# Mutating a nanobody against integration host factor subunit alpha

The target was integration host factor subunit alpha from Pseudomonadota.

Target sequence: MASLTKADLAENLVETIGLTKKDAKDLVEGFFQVIRESLVDREQVKLSGFGNFEVREKSQRPGRNPKTGEEIPITARTVVTFRPGQKLKAKVENYMQE

Starting nanobody, numbered sequentially along the chain: QVQLVESGGGLVQAGGSLRLSCAASGFSVSSLPMNWFRRAPGKEREFVAAIYGSESKSFYTDSVQGRFTISRDHAKNTVSLQMNSLRPEDTAVYYCAALTMSLFPLGFYWGQGTRVTVSA

The two are predicted to dock like this:
């Protein structure tokens, strides 16, 4: 089973809007470039009808090796999370035929 | 609520210049790729130009490359299209558009268009 790619999104724009393949590719890259830039700046990205991206900072905290019981600290890190919106969840559950 | 309102269209002689403006509301012009499309009489809508990102990357369809310049004004929340060296084949209704995932998987919010007529 193939995964949905940026190339597939570009093909959809070619088919539905009539863009050239080159222009569609550049527009899709631009869309994700904007998202990337916002997240690098630690800004939340809210995409109405789709979901929200957030950047979370996780501090160092105690951890433990489950086999030995030895303390192994969990290092501080930055994570990106995605929270799907209700419309996207409904589409995934096949709530209504499109 | 998202709105895009174009202005600045009109009648111009070949070789002349015209500047289109698009006022955006309901979102920031920095948060989505902003675009111009056009529809000539009897033809399908075609891509003209796009601008996106913090570095204001832009690209153009081949037929307008070097003649048209897309730009943004973040303070006024507007997008502009400077059109130089106009030709009769540039005659069209010009549309401002914003690329969004709100129209899954990707789609455009469209303005109502502004008419440009280039006379020979």
């Amino acid at each position: 089973m193939a995964s949905l790619t940026k190339a597939d999104l570009a093909e959809n724009l070619v088919e539905t809007i009539g863009l050239t393949k080159k222009d569609a590719k550049d527009l899709v890259e631009g869309f994700f470039q904007v998202i990337r830039e916002s997240l690098v700046d630690r800004e939340q990205v809210k995409l109405s009808g789709f979901g929200n991206f957030e950047v979370r900072e996780k501090s160092q905290r105690p951890g433990r090796n489950p086999k030995t019981g030895e303390e192994i600290p969990i290092t501080a890190r930055t994570v990106v999370t995605f929270r799907p919106g209700q419309k996207l969840k409904a589409k995934v559950e096949n709530y209504m035929q499109e | 609520q998202v709105q895009l309102v174009e202005s600045g269209g009109g009648l111009v002689q070949a070789g002349g210049s015209l500047r289109l403006s698009c006022a955006a509301s309901g979102f920031s012009v920095s948060s989505l790729p902003m675009n111009w499309f056009r529809r000539a009489p009897g033809k399908e809508r075609e891509f003209v130009a796009a601008i996106y990102g913090s570095e204001s990357k832009s690209f153009y369809t081949d037929s307008v490359q070097g003649r048209f310049t897309i730009s943004r004004d973040h303070a006024k929340n507007t997008v502009s299209l400077q059109m130089n060296s106009l030709r009769p084949e540039d005659t069209a209704v010009y549309y401002c558009a914003a690329l969004t995932m709100s129209l899954f998987p990707l789609g455009f919010y469209w303005g109502q268009g502004t008419r440009v007529t280039v006379s020979a």

All structures and changes in binding described here were predicted by computation, and none was measured.

## Mutant 1: L32R and F59Y

The pair L32R and F59Y was predicted to be damaging relative to the starting design, which remained the baseline. In the binder's CDR1, L32 had grazed target F31 and V34, while F59 in CDR2 had rested against target D23, D26 and L27. The mutant could not be placed reliably on the target. A charged arginine beside hydrophobic residues may have been unfavorable, but its effect could not be separated from that of the tyrosine.

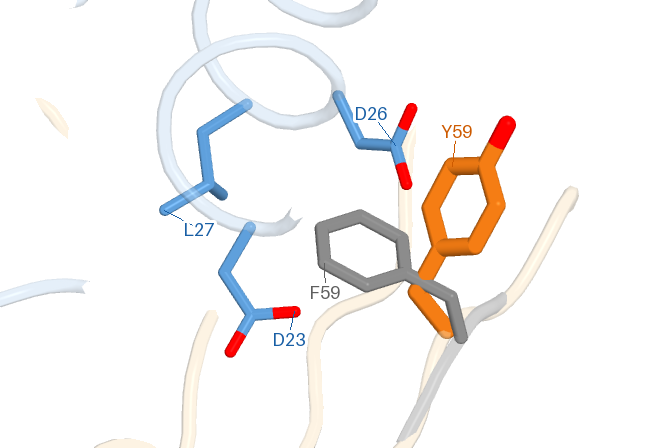
F59Y overlaid on the baseline pose, with the old side chain in gray, the new one in orange and target D23, D26 and L27 in blue. Only one of the repeated predictions is pictured each time, with dashes for its possible hydrogen bonds; only those that persist from model to model count as bonds in the text.

## Mutant 2: Y52N and F104Y

With Y52N and F104Y, the nanobody was expected to be a weaker binder, and neither mutation was kept. Y52 in CDR2 had covered target G30 and Q33, and F104 in CDR3 had met target F50. No dependable pose emerged. Glycine leaves a flat patch on a helix, which an aromatic ring may cover better than a short asparagine, although the added hydroxyl at binder position 104 could also have mattered.

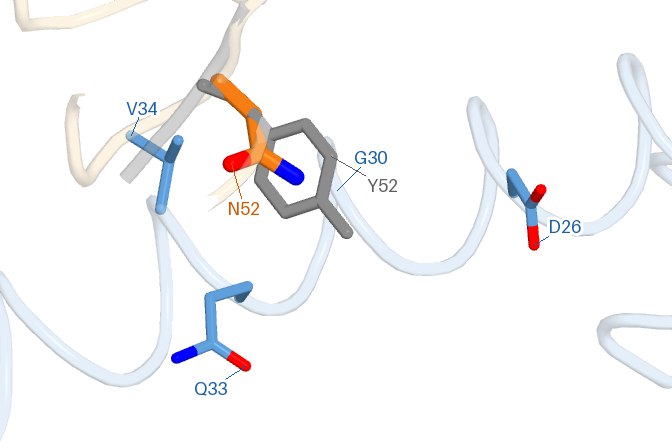
Y52N superimposed on the baseline pose beside target D26, G30, Q33 and V34.

## Mutant 3: Y52R

Y52R alone made the nanobody less likely to bind, by the model, and was discarded. The complex became too uncertain to show what replaced the tyrosine's packing against target G30 and Q33. This single mutation did suggest that the helix surface suited a flat ring better than a flexible, charged chain.

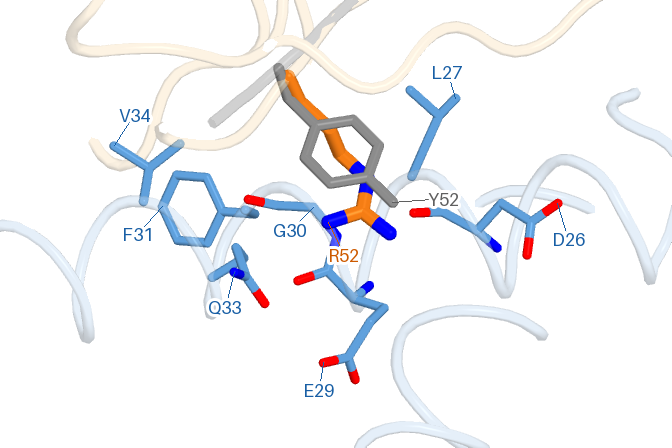
Y52R laid onto the baseline pose along the target stretch that includes D26, E29, G30, Q33 and V34.

## Mutant 4: L32G and Y52H

Combining L32G with Y52H was predicted to be damaging, so the baseline stood. Glycine removed the side chain that had brushed target F31 and V34, and histidine offered target G30 and Q33 a smaller, more polar ring. A looser CDR1 or poorer coverage of the helix was plausible, but there was no trustworthy structure to distinguish them.

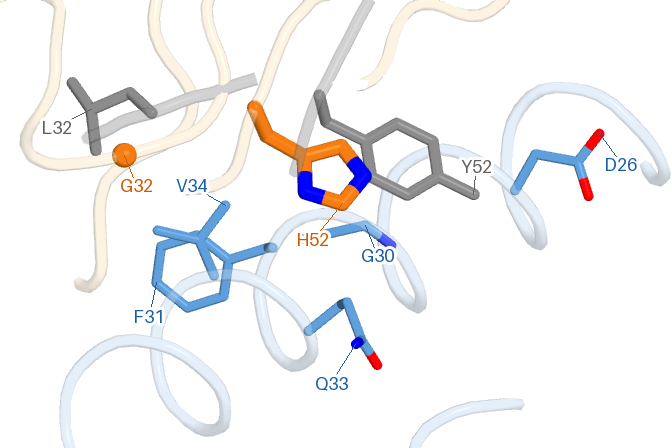
Y52H and L32G with target D26, G30, F31, Q33 and V34.

## Mutant 5: F59M and L99W

The mutant carrying F59M and L99W was expected to be a weaker binder and was set aside. L99 in CDR3 had fitted against target L27 and F31, where tryptophan may have been too bulky. Methionine also removed the ring that had lain along target D23, D26 and L27. The new binding arrangement was unresolved, and either mutation could have been responsible.

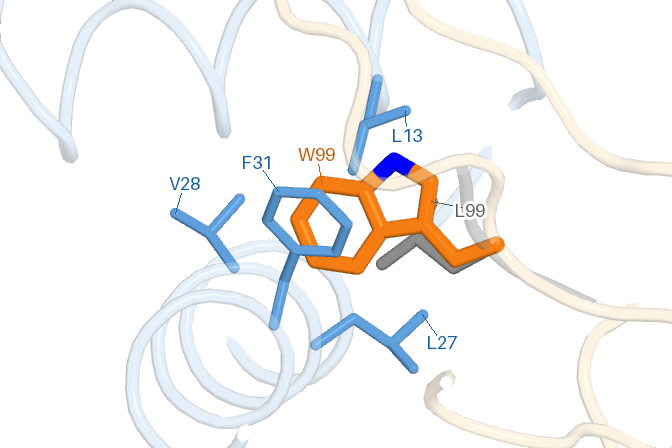
L99W overlaid on the baseline pose among target L13, L27, V28 and F31.

## Mutant 6: L32I and F59K

Together, L32I and F59K were predicted to be tolerated, with no gain to justify a new baseline. Isoleucine preserved a light touch on target V34 but not on target F31. Lysine gave up the ring's packing on target D23, D26 and L27 and only skimmed D26. It formed no salt bridge despite its acidic neighbors, and the contacts did not explain why the lost packing cost so little.

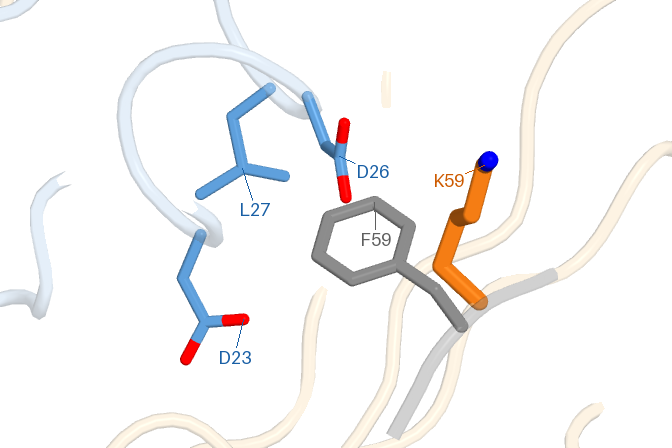
F59K beside target D23, D26 and L27.

## Mutant 7: S31F

S31F left the nanobody about as likely to bind, by the model, and was not retained. The CDR1 serine had scarcely reached target V34, whereas phenylalanine packed against target V34, V45 and L47. Elsewhere, binder F104 lost its contact with target F50, so a hydrophobic gain in one loop may have been offset in another.

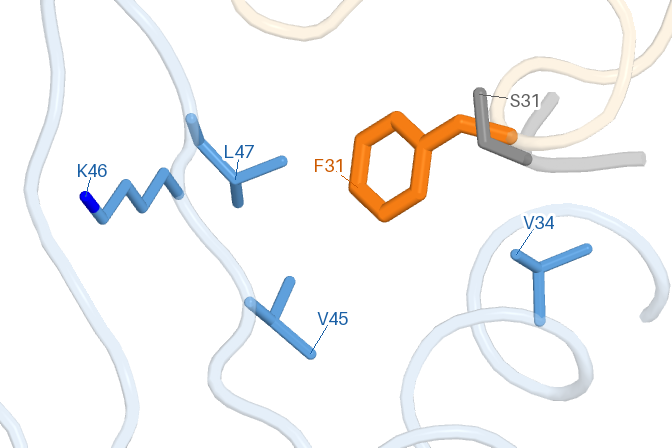
S31F with target V34, V45, K46 and L47.

## Mutant 8: S54H and L99Y

Introducing S54H and L99Y was predicted to be damaging, and both were dropped. S54 in CDR2 had hydrogen-bonded to target E37 through its backbone and side chain, while binder L99 had contacted target L27 and F31. The mutant had no well-defined pose. As with L99W, a large aromatic residue may have crowded the hydrophobic patch, but neither mutation at position 99 was tested alone.

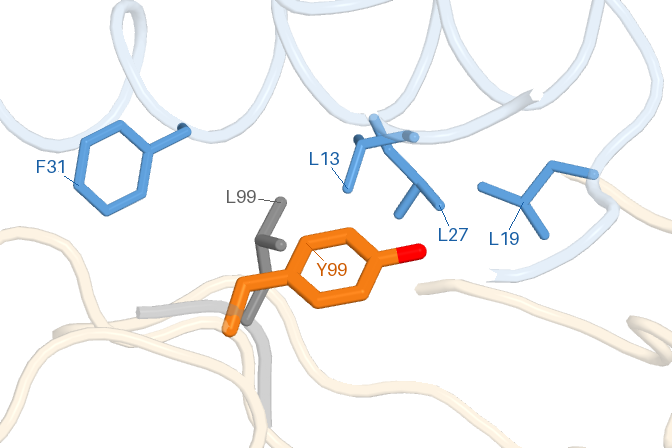
L99Y superimposed on the baseline pose near target L13, L19, L27 and F31.

## Mutant 9: M101W and F108M

The CDR3 mutations M101W and F108M were expected to give a weaker binder, leaving the baseline unchanged. M101 had nestled among target F31, F32, L47 and F50, and binder F108 had leaned on target I17. New contacts could not be assigned with confidence. Rigid tryptophan may have fitted less readily than flexible methionine, or the ring at position 108 may have been missed.

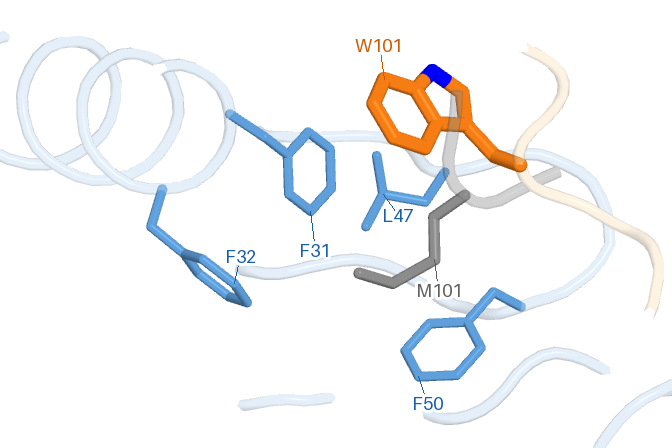
M101W among target F31, F32, L47 and F50.

## Mutant 10: N35A and A50M

By the model, a nanobody with N35A in CDR1 and A50M in CDR2 was less likely to bind, and it was not carried forward. Both original residues had made only glancing contact with target L27, and the mutant could not be positioned reliably. Such slight contacts explained little, although altered packing within the nanobody was one possibility.

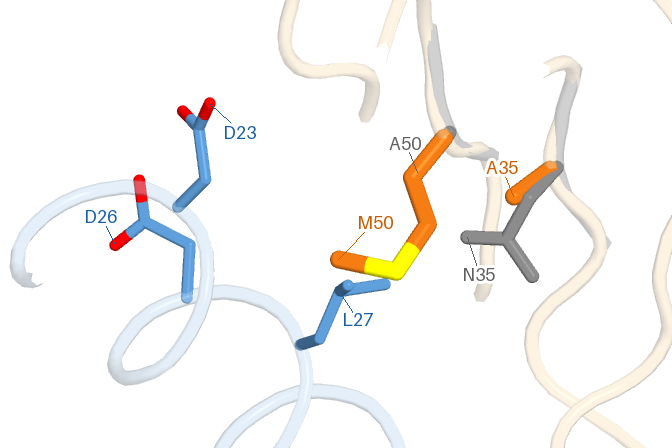
A50M and N35A laid onto the baseline pose near target D23, D26 and L27.

## Mutant 11: P33V

With P33V, the nanobody was expected to be a far stronger binder, and this mutant became the baseline. The CDR1 proline had packed against target F31. Valine kept that contact and also reached target G30, while binder M101 lost touch with target F32.

A branched hydrophobic side chain may have filled the shallow space over the glycine more closely. Replacing proline also frees the backbone and restores its amide hydrogen, which could have helped the loop settle. The gain belonged to this mutation alone, although the modest change in contacts did not fully account for its size.

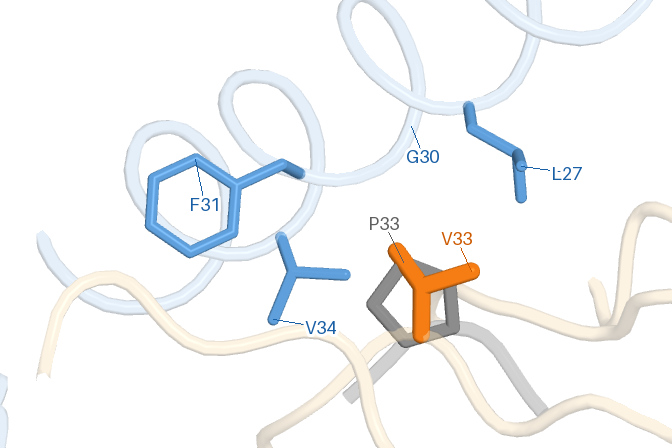
P33V beside target L27, G30, F31 and V34.

## Mutant 12: S54R and G107V

Adding S54R and G107V was predicted to be advantageous, and both joined P33V in the baseline. Arginine retained the backbone hydrogen bond to target E37, packed against that residue in place of serine's side-chain hydrogen bond, and formed a salt bridge with target D41. Position 107 in CDR3 had no persistent target contact before or after.

Elsewhere, binder L103 gained packing against target L88, while binder F47 and P105 lost contact with target L27 and L9, respectively. A long, positive side chain reaching an acidic patch was a plausible source of the gain, but valine might also have helped by reshaping CDR3.

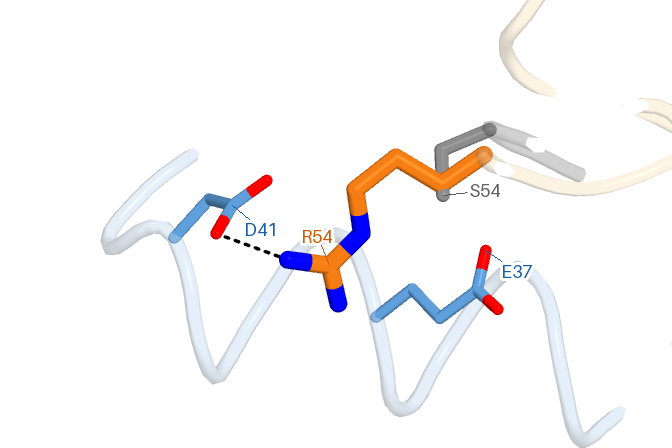
S54R with target E37 and D41.

## Mutant 13: S30D

S30D was predicted to be tolerated without benefit, so the baseline kept its serine. Both residues only brushed target V34. This CDR1 position probably lay too near the edge of the interface for the added negative charge to matter.

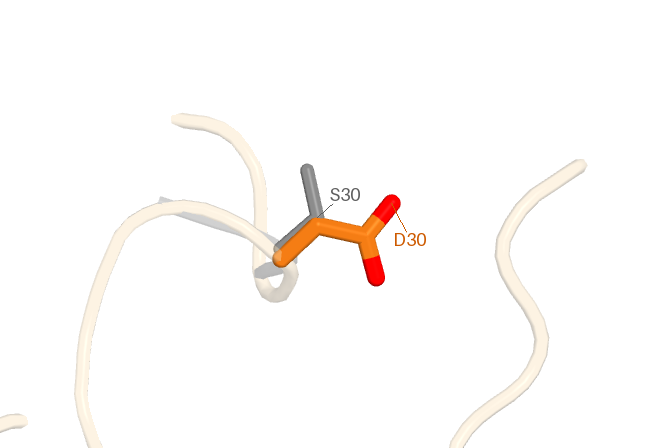
S30D, with no target residue close enough to be drawn.

## Mutant 14: K57T

The K57T mutant was expected to bind about as well as the baseline and was not adopted. The CDR2 lysine had packed against target Q33 and hydrogen-bonded to it, whereas the shorter threonine made no lasting contact. That bond may have been worth little, since water can satisfy the same polar groups.

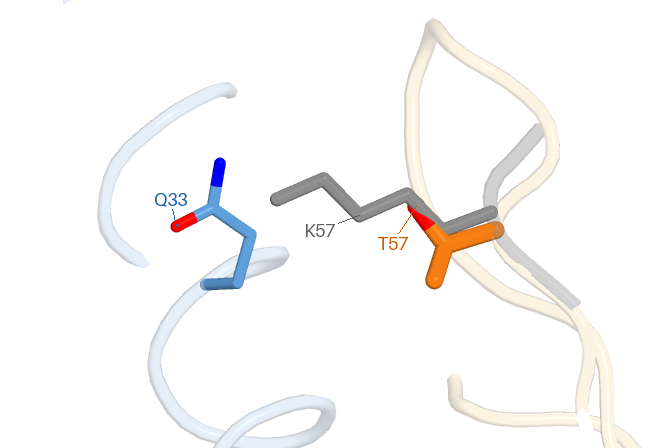
K57T near target Q33.

## Mutant 15: R54K and L106F

R54K with L106F made binding less likely, by the model, and neither was kept. Lysine reproduced arginine's interactions with target E37 and D41. In CDR3, phenylalanine retained leucine's contacts with target L9, L13 and F31 and added target V28. The contacts alone therefore did not explain the decline. The ring may have crowded its site, or lysine may have engaged the acidic patch less effectively.

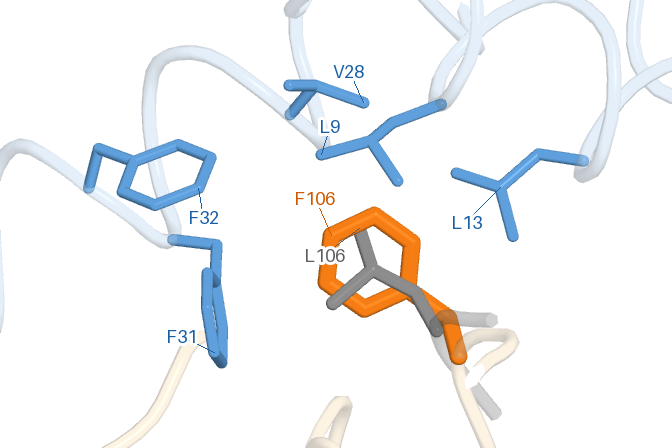
L106F among target L9, L13, V28, F31 and F32.

## Mutant 16: S102D

On its own, S102D was predicted to be neutral, and the baseline stayed as it was. This CDR3 serine, initially hydrogen-bonded to the backbone of target S48, by now only skirted target S48, G49 and F50. Aspartate instead formed a salt bridge with target K87. The cost of drawing charged groups out of water may have canceled their attraction.

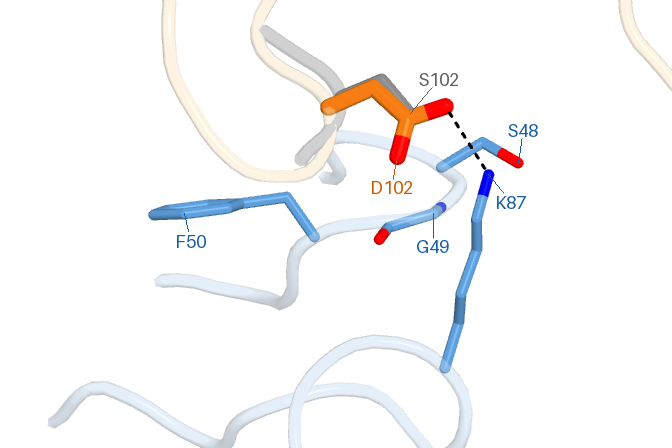
S102D with target S48, G49, F50 and K87.

## Mutant 17: S58T and P105K

The mutant bearing S58T and P105K was expected to be a stronger binder and became the baseline. Position 58 in CDR2 had no steady target contact with either residue, and lysine at position 105 in CDR3 lay against target N12, as proline had in the preceding baseline.

The contact changes arose elsewhere. Binder L103 gained a backbone-to-backbone hydrogen bond with target G49, binder L106 reached target V28, and binder V33 lost its packing on target F31. Removing proline may have let CDR3 seat itself better, although a contribution from S58T could not be excluded.

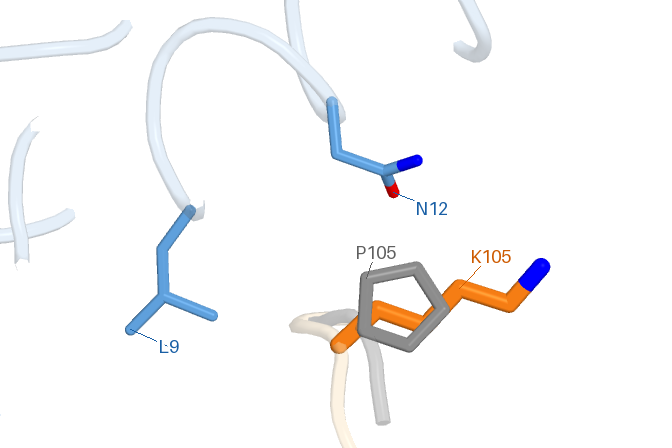
P105K beside target L9 and N12.

## The design with P33V, S54R, S58T, P105K and G107V

Mutant 17 was the best design overall. It had a confidently modelled interface and was expected to be a far stronger binder than the starting nanobody.

Final sequence: QVQLVESGGGLVQAGGSLRLSCAASGFSVSSLVMNWFRRAPGKEREFVAAIYGRESKTFYTDSVQGRFTISRDHAKNTVSLQMNSLRPEDTAVYYCAALTMSLFKLVFYWGQGTRVTVSA

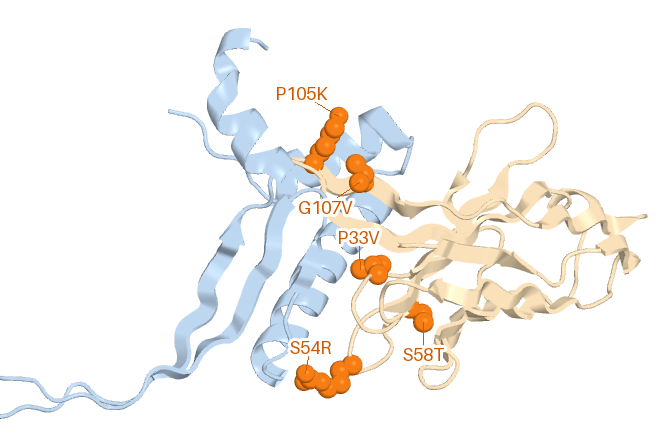
The final complex, with the target in pale blue, the binder in pale orange and side chains that differ from the start as orange spheres.

## What the predictions favored

The predictions favored hydrophobic coverage of the target's helices. Binder L99, M101 and L106 gathered around target F31 and its neighbors, while F108 and the framework residues F37 and F47 covered the region of target I17 and L19. Binder L103 and F104 extended the interface to target L88, with the L103 backbone bonded to target G49.

Over target G30, the preferred binder residues were a small, branched valine at position 33 and tyrosine at 52, both supported by single mutations. Arginine at 54, facing target E37 and D41, and lysine in place of proline at 105 were also favored, although each arrived with a second mutation.

The predictions argued against replacing binder Y52 with smaller polar or charged residues. They also cautioned against larger aromatic side chains at binder positions 99, 101 and 106, on evidence from paired mutations only. Extra packing at position 31 and a salt bridge from position 102 brought no predicted advantage, suggesting that this target rewarded well-fitted side chains more than additional contacts.